Side-chain choices for a minibinder against archaeal prefoldin subunit beta

This site on archaeal prefoldin subunit beta poses a problem of mixed chemistry. Its aliphatic side chains lie among amides and charged groups along a helix and the neighboring strands, so a binder has to cover nonpolar surface without stranding polar groups away from water.

The target sequence: MNREELQKAILEFERNRAQLINISNQKQQLQLHVNVLKNAIDELSKTSEEKVYQLVGNIMIQKDTKQVKKELEEQKETAEMRIKALQKQEDALMDKLNKLRAEIESSQGALAAEPEEKESKSEEKKK

The starting minibinder, 83 residues long: SNSSRDAALMVPLAELFFRALQLLLEAQQPGIDPAEKERKLRKIEEILAIIREKAKLSSPENRRIYEKIIRQIEQVAEEARNR

Computed backbone of the complex, before any changes:
Amino acid sequence: MNREELQKAILEFERNRAQLINISNQKQQLQLHVNVLKNAIDELSKTSEEKVYQLVGNIMIQKDTKQVKKELEEQKETAEMRIKALQKQEDALMDKLNKLRAEIESSQGALAAEPEEKESKSEEKKK
Amino acid sequence: SNSSRDAALMVPLAELFFRALQLLLEAQQPGIDPAEKERKLRKIEEILAIIREKAKLSSPENRRIYEKIIRQIEQVAEEARNR
């Protein structure tokens, strides 16, 4: 690959690495969310209270314990599905980054071994 | 009992955690106005302080769990502030 193509490949690598970090951060936040849901569901499973309070916006609303537990279980399942989707995206980006790195490293080695013929027919600019 | 008290506290505490986590996601959005980002980070701090005060009424085991989650949120929030 020529120097322009190499520079473009380096920019693509940097873009995908930034995207991977963003996806990893989103996955971490969802895991924290699931941990909170697990603890809440566990506590609701232990209680004999028929009613609990739920914070909706800034208002505490009394709701049926069974209904709240069901809602939290659905939220947990949804978050776990999203974590799986983010894991697949993370894996795909890691594979893409590995391929781009190999291409860049191979091209950098090849370009370093060749004189720069595009700028001069003479060998004055040789390393 | 401790179980009834923990259950009564857990749902409101969970909602406060969710609200803090939503603000954190918004504060991490690319291109966010720096003043808006700081307001969201300050609001997260306020919510976490409320969680700590309410958690004093929970069992020691659950207080430990809540504090661990609080510290993880604080770490992510501080990283977001420095970007």

The binder meets the target through its helices 1 and 3. All structures and binding changes here are computed, not measured. Each mutant is built on and compared with the reference, meaning the best design up to that point.

1. M10F+E15K changes two residues on binder helix 1. M10 lies against target N39, A40 and E43, and E15 rests on the target's strand residues Q54 and L55. Predicted affinity falls sharply. The mutant cannot be placed reliably, so it has no new contacts to read. Either the rigid ring or the charge reversal could be responsible.

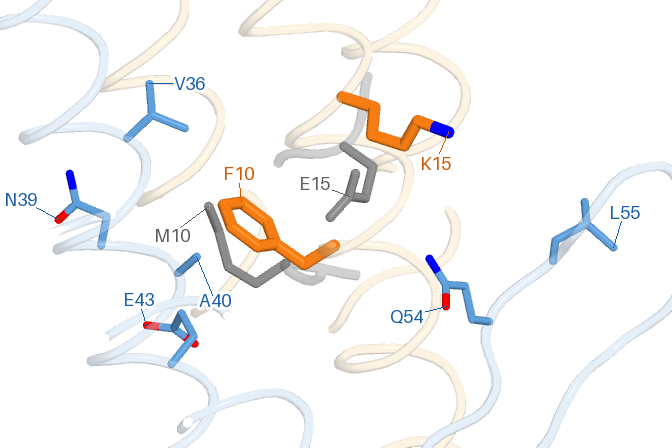
M10F+E15K near target N39, A40, E43, Q54 and L55, with old side chains in gray, new ones in orange and target residues in blue. Each close-up shows one of several predicted models, with close polar atoms joined by dashes; some don't hold up in repeat predictions, and the text doesn't count them.

2. V11A+V76E alters one valine on each contact helix. V11 on helix 1 sits among target L44, Q54 and V68, while V76 on helix 3 only grazes target Q28 and Q29. The pair is strongly disfavored by the calculation, and the binding mode is uncertain. Alanine may leave a largely nonpolar patch underfilled, though the new carboxylate could also contribute.

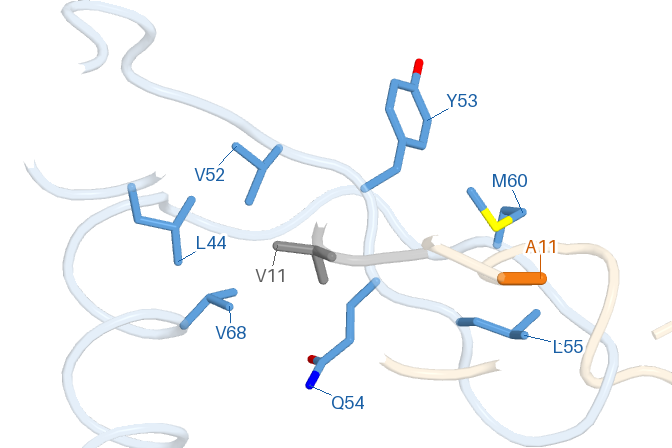
V11A laid onto the reference pose, with target L44, Q54, V68 and their neighbors.

3. M10H+Y66F replaces the methionine over target N39, A40 and E43, along with a helix 3 tyrosine that brushes target N39. The mutant ranks lower, with no dependable geometry. A polar imidazole may be a poor cover for target A40, but its effect cannot be separated from the loss of the tyrosine hydroxyl.

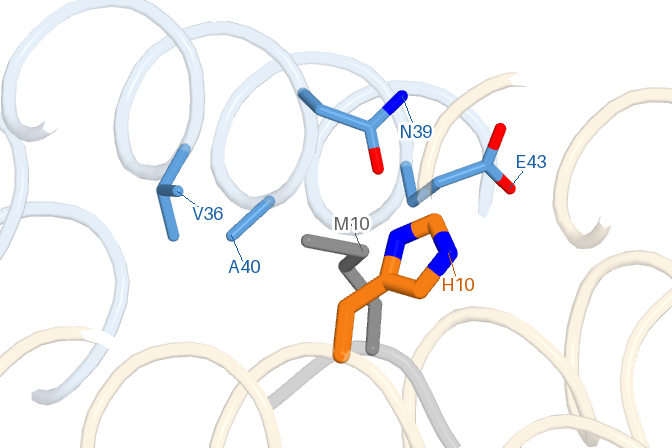
M10H beside target V36, N39, A40 and E43.

4. V11L+F18E lengthens the side chain facing target L44, Q54 and V68, and swaps out the helix 1 ring that covers target H33, V36 and L37. Predicted affinity drops steeply, and no clear complex emerges. The cost of burying a carboxylate against nonpolar residues is a plausible cause, although leucine might also crowd its site.

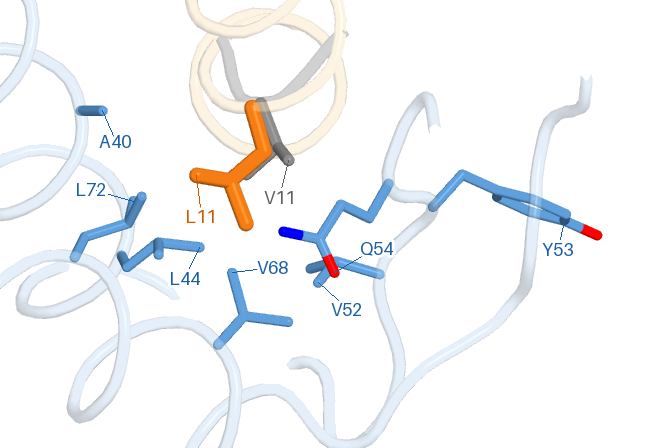
V11L superimposed on the reference pose, among target A40, L44, Q54, V68 and L72.

5. V11A+Q72E shortens the valine at target L44, Q54 and V68, and puts a charge on the helix 3 residue touching target L32. The calculation disfavors it and leaves its placement unresolved. Both mutants containing V11A rank below the reference, which fits a need for bulk there, but neither tests that substitution alone.

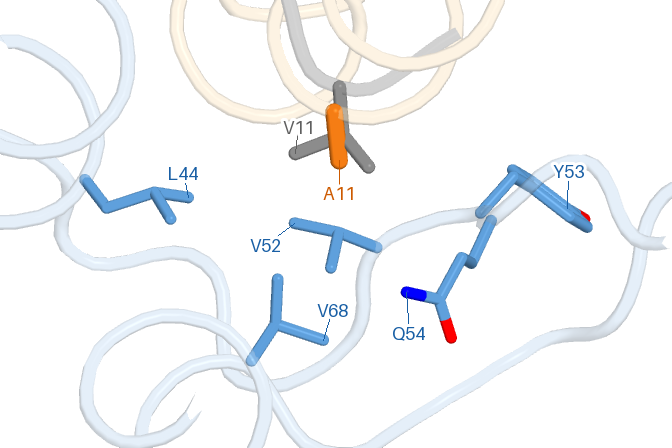
V11A with target L44, V52, Y53, Q54 and V68.

6. M10Y+I65Q replaces the methionine at target N39, A40 and E43, and a helix 3 isoleucine at the edge of target N39. Predicted affinity is essentially unchanged, so the starting design remains the reference. Y10 reaches target A40, L44 and L72, while Q65 stays marginal. Binder Y66 gains a hydrogen bond to target E43, and binder I69 meets target N35. However, binder V11 loses target L44 and V68, and binder P12 loses target M60. Position 10 can apparently hold a ring in this combination, with gains and losses that seem to cancel.

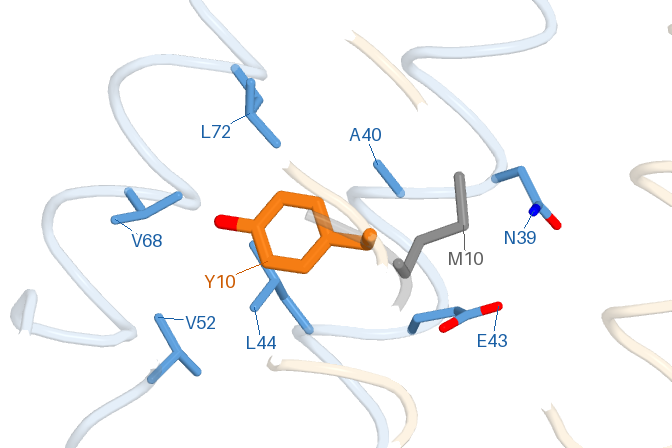
M10Y among target N39, A40, E43, L44, V68 and L72.

7. Q72W+V76T changes consecutive turns of helix 3, where Q72 touches target L32 and V76 skims target Q28 and Q29. This mutant ranks far lower and has no trustworthy pose. The indole may be too large for its place, or threonine may weaken the helix, but there are no contacts to decide the matter.

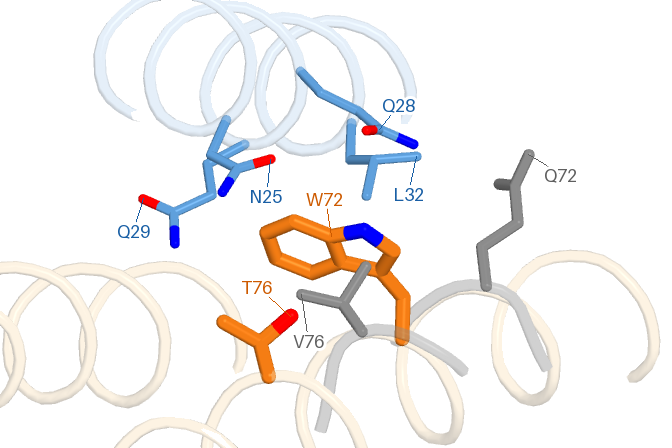
Q72W+V76T facing target N25, Q28, Q29 and L32.

8. F18A+L25G trims two helix 1 side chains, the ring over target H33, V36 and L37 and a leucine in slight contact with target Q29. Predicted affinity falls a long way, and the complex is poorly defined. Losing the ring is the likelier cause, since it covers much more of the target than the leucine does.

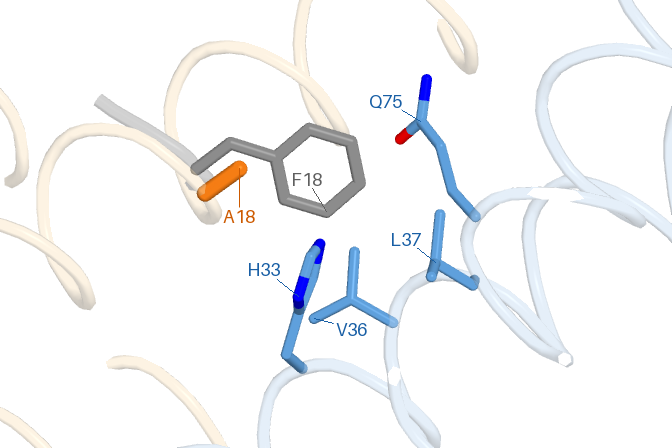
F18A opposite target H33, V36, L37 and Q75.

9. I65F+V76K substitutes two helix 3 residues that scarcely reach the target, I65 near target N39 and V76 near target Q28 and Q29. The mutant is favored by the calculation and becomes the reference. F65 lies across target N35, V36 and N39, and K76 hydrogen-bonds to target Q28. Helix 1 adjusts too: binder L25 gains target N25 and Q26, and binder Q28 gains target N25, while binder F18 loses target V36 and L37, and binder E15 loses target Q54. The longer side chains probably bridge gaps between the helices, and either could account for the gain.

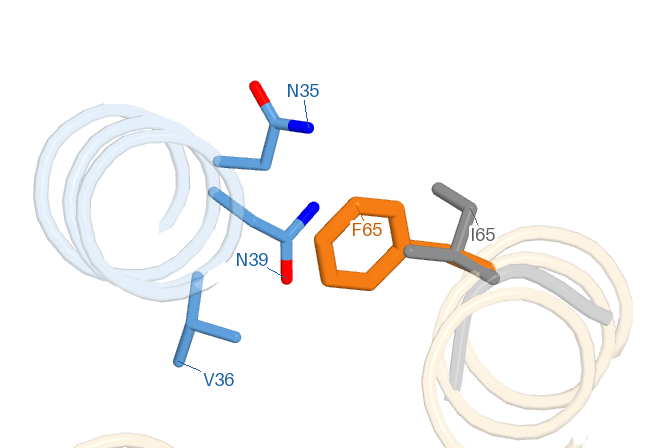
I65F alongside target N35, V36 and N39.

10. L21V+L25F changes two helix 1 leucines. L21 contacts target L32 and H33, and L25 now lies against target N25, Q26 and Q29. The mutant ranks far below the reference, without a reliable binding mode. Valine has less reach and a lower helix propensity than leucine, and a ring at position 25 might wedge the helices apart, so both are suspects.

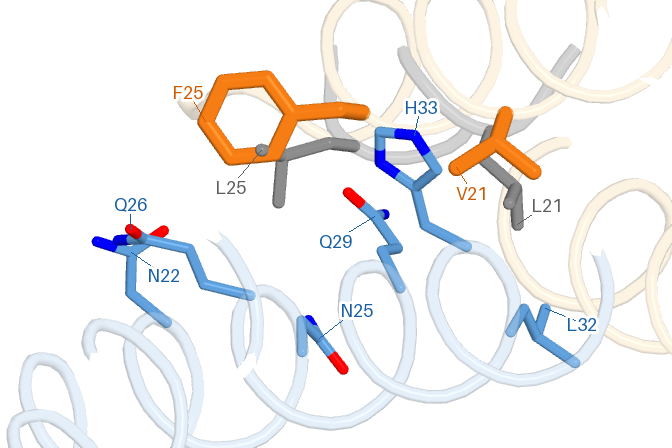
L21V+L25F with target N22, N25, Q26, Q29, L32 and H33.

11. A7P+N62F replaces a helix 1 alanine touching target T47 and a helix 3 asparagine that hydrogen-bonds to target N39 and E43. The calculation strongly disfavors the pair and gives no settled placement. Chemistry suggests two costs: proline lacks the backbone NH that helices use, and phenylalanine cannot replace the hydrogen bonds of an amide.

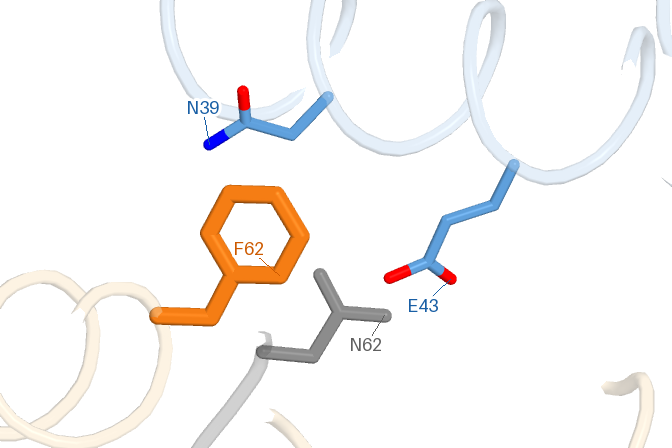
N62F next to target N39 and E43.

12. F18W+L25G enlarges the ring that now contacts only target H33, and removes the side chain lying on target N25, Q26 and Q29. Predicted affinity rises sharply, and both substitutions are carried forward. W18 spans target L30 and H33, G25 hardly reaches target Q29, and a hydrogen bond from binder Q29 to target N22 disappears. Mutant 8 shares the glycine but has alanine at position 18, so the contrast points to the value of a broad aromatic face. The backgrounds differ, however, and glycine may itself help by letting the helices approach.

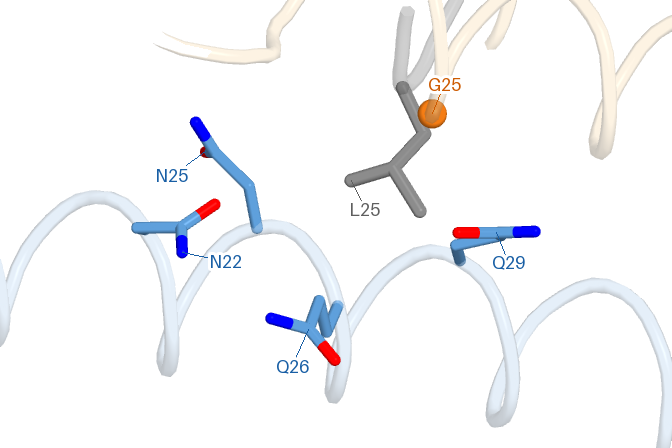
L25G across from target N22, N25, Q26 and Q29.

13. M10V+Q72Y exchanges the methionine on target N39, A40 and E43 and the glutamine on target L32. The mutant ranks higher and takes over as the reference. V10 contacts target A40, E43 and L44, and Y72 covers target Q28 as well as L32. Binder F65 picks up target N35 again. In exchange, binder K76 loses its hydrogen bond to target Q28, and binder S4 and I69 lose their packing against target E49 and V36, respectively. Compact nonpolar packing at position 10 and wider coverage at 72 are both plausible contributors.

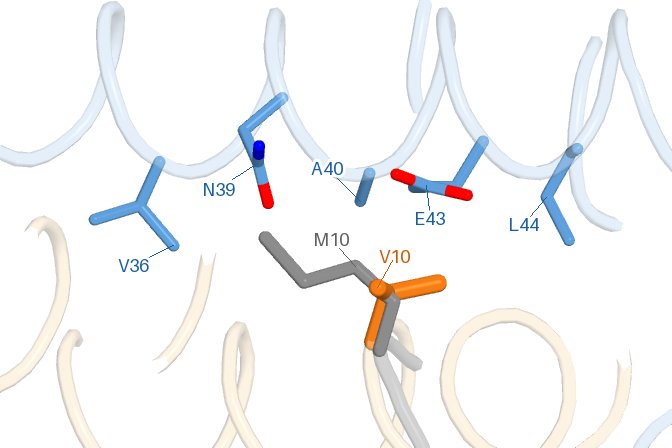
M10V with target V36, N39, A40, E43 and L44.

14. P30Q+F65A changes a loop proline with no consistent target contact and the ring lying over target N35, V36 and N39. The ranking is about level, and the reference is kept. Q30 just brushes target A18, A65 makes no lasting contact, and binder L21 loses target H33. The contacts do not explain why this costs so little. The ring may be dispensable in this background, unless the loop substitution compensates.

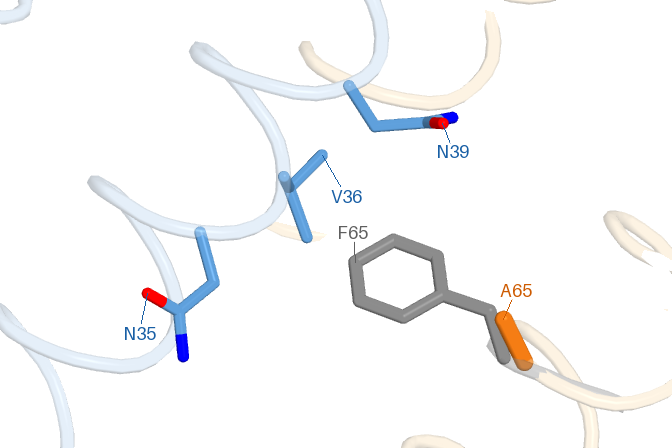
F65A facing target N35, V36 and N39.

15. P12T+F65K replaces the helix 1 proline resting on target M60 and the same ring at target N35, V36 and N39. Predicted affinity falls. T12 makes only glancing contact with target Y53 and M60, and K65 trades the ring's packing for a hydrogen bond to target N39. Since mutant 14 tolerates losing that ring, the looser fit at target M60 or the cost of desolvating lysine seems a better explanation.

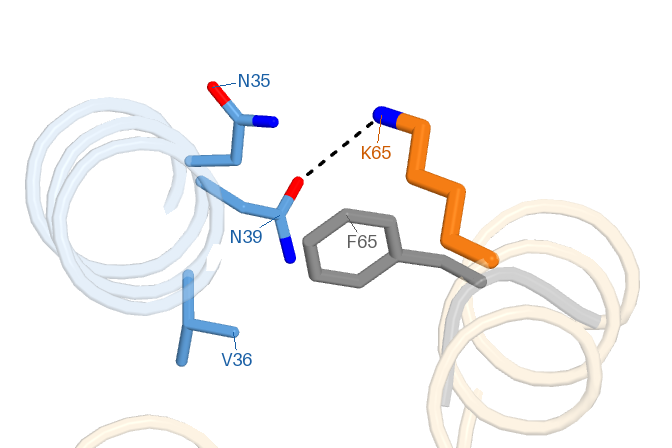
F65K near target N35, V36 and N39.

16. D6L+E15A removes two carboxylates from helix 1. D6 touches target E43 despite their like charges, and E15 leans on target L55. The mutant is disfavored by the calculation. Neither new side chain keeps a stable contact, although binder S4 packs against target E49 and binder Y66 gains a hydrogen bond to target N39. The lost packing presumably outweighs any relief from charge repulsion.

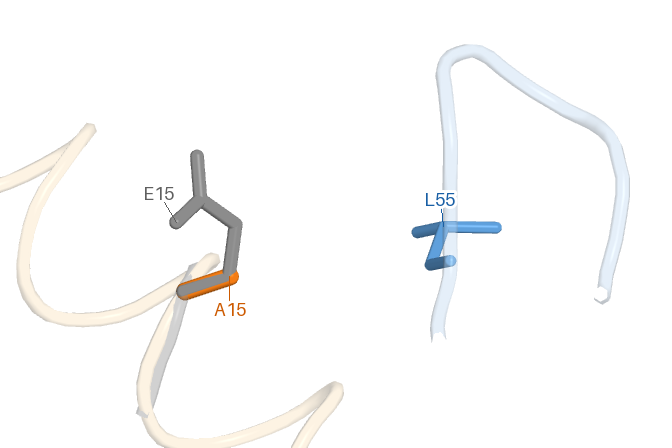
E15A beside target L55.

The best design overall is mutant 13, which carries M10V+F18W+L25G+I65F+Q72Y+V76K. It ranks far higher than the starting design, and its interface is predicted with confidence.

Its sequence: SNSSRDAALVVPLAELFWRALQLLGEAQQPGIDPAEKERKLRKIEEILAIIREKAKLSSPENRRFYEKIIRYIEQKAEEARNR

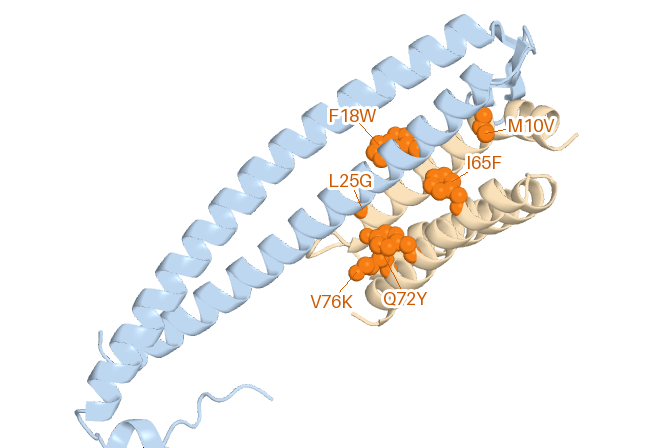
The whole final complex, with the target in pale blue, the binder in pale orange and the side chains that differ from the start as orange spheres.

Against this target, the predictions favor a mostly nonpolar face on binder helix 1, with side chains sized to the surface opposite. Compact residues suit one end: A7 at target T47, V10 at target A40 and L44, V11 at target L44 and V68, and P12 at target M60. Larger ones suit the middle: F17 at target V36, W18 across target L30 and H33, and L21 at target Q29, L32 and H33. Binder E15, L16 and R19 gather around target L55, and position 25 needs no side chain when paired with W18. On helix 3, the favored design places Y72 over target Q28 and L32, and F65 over target N35, V36 and N39, though the latter ring appears optional.

Around this core, the modelled interface keeps polar partners. Binder N62 hydrogen-bonds to target N39 and E43, binder Q28 to target Q29, binder S4 to target E49, and binder R19 to the backbone of target G57.

The predictions disfavor mutants that shrink binder V11 or L21, put alanine or a charge at position 18, or replace P12 or E15. The same goes for those with proline at 7, phenylalanine or histidine at 10, phenylalanine at 25 or 62, or tryptophan at 72. Every mutant here carries paired substitutions, so each of these single-position preferences remains an inference.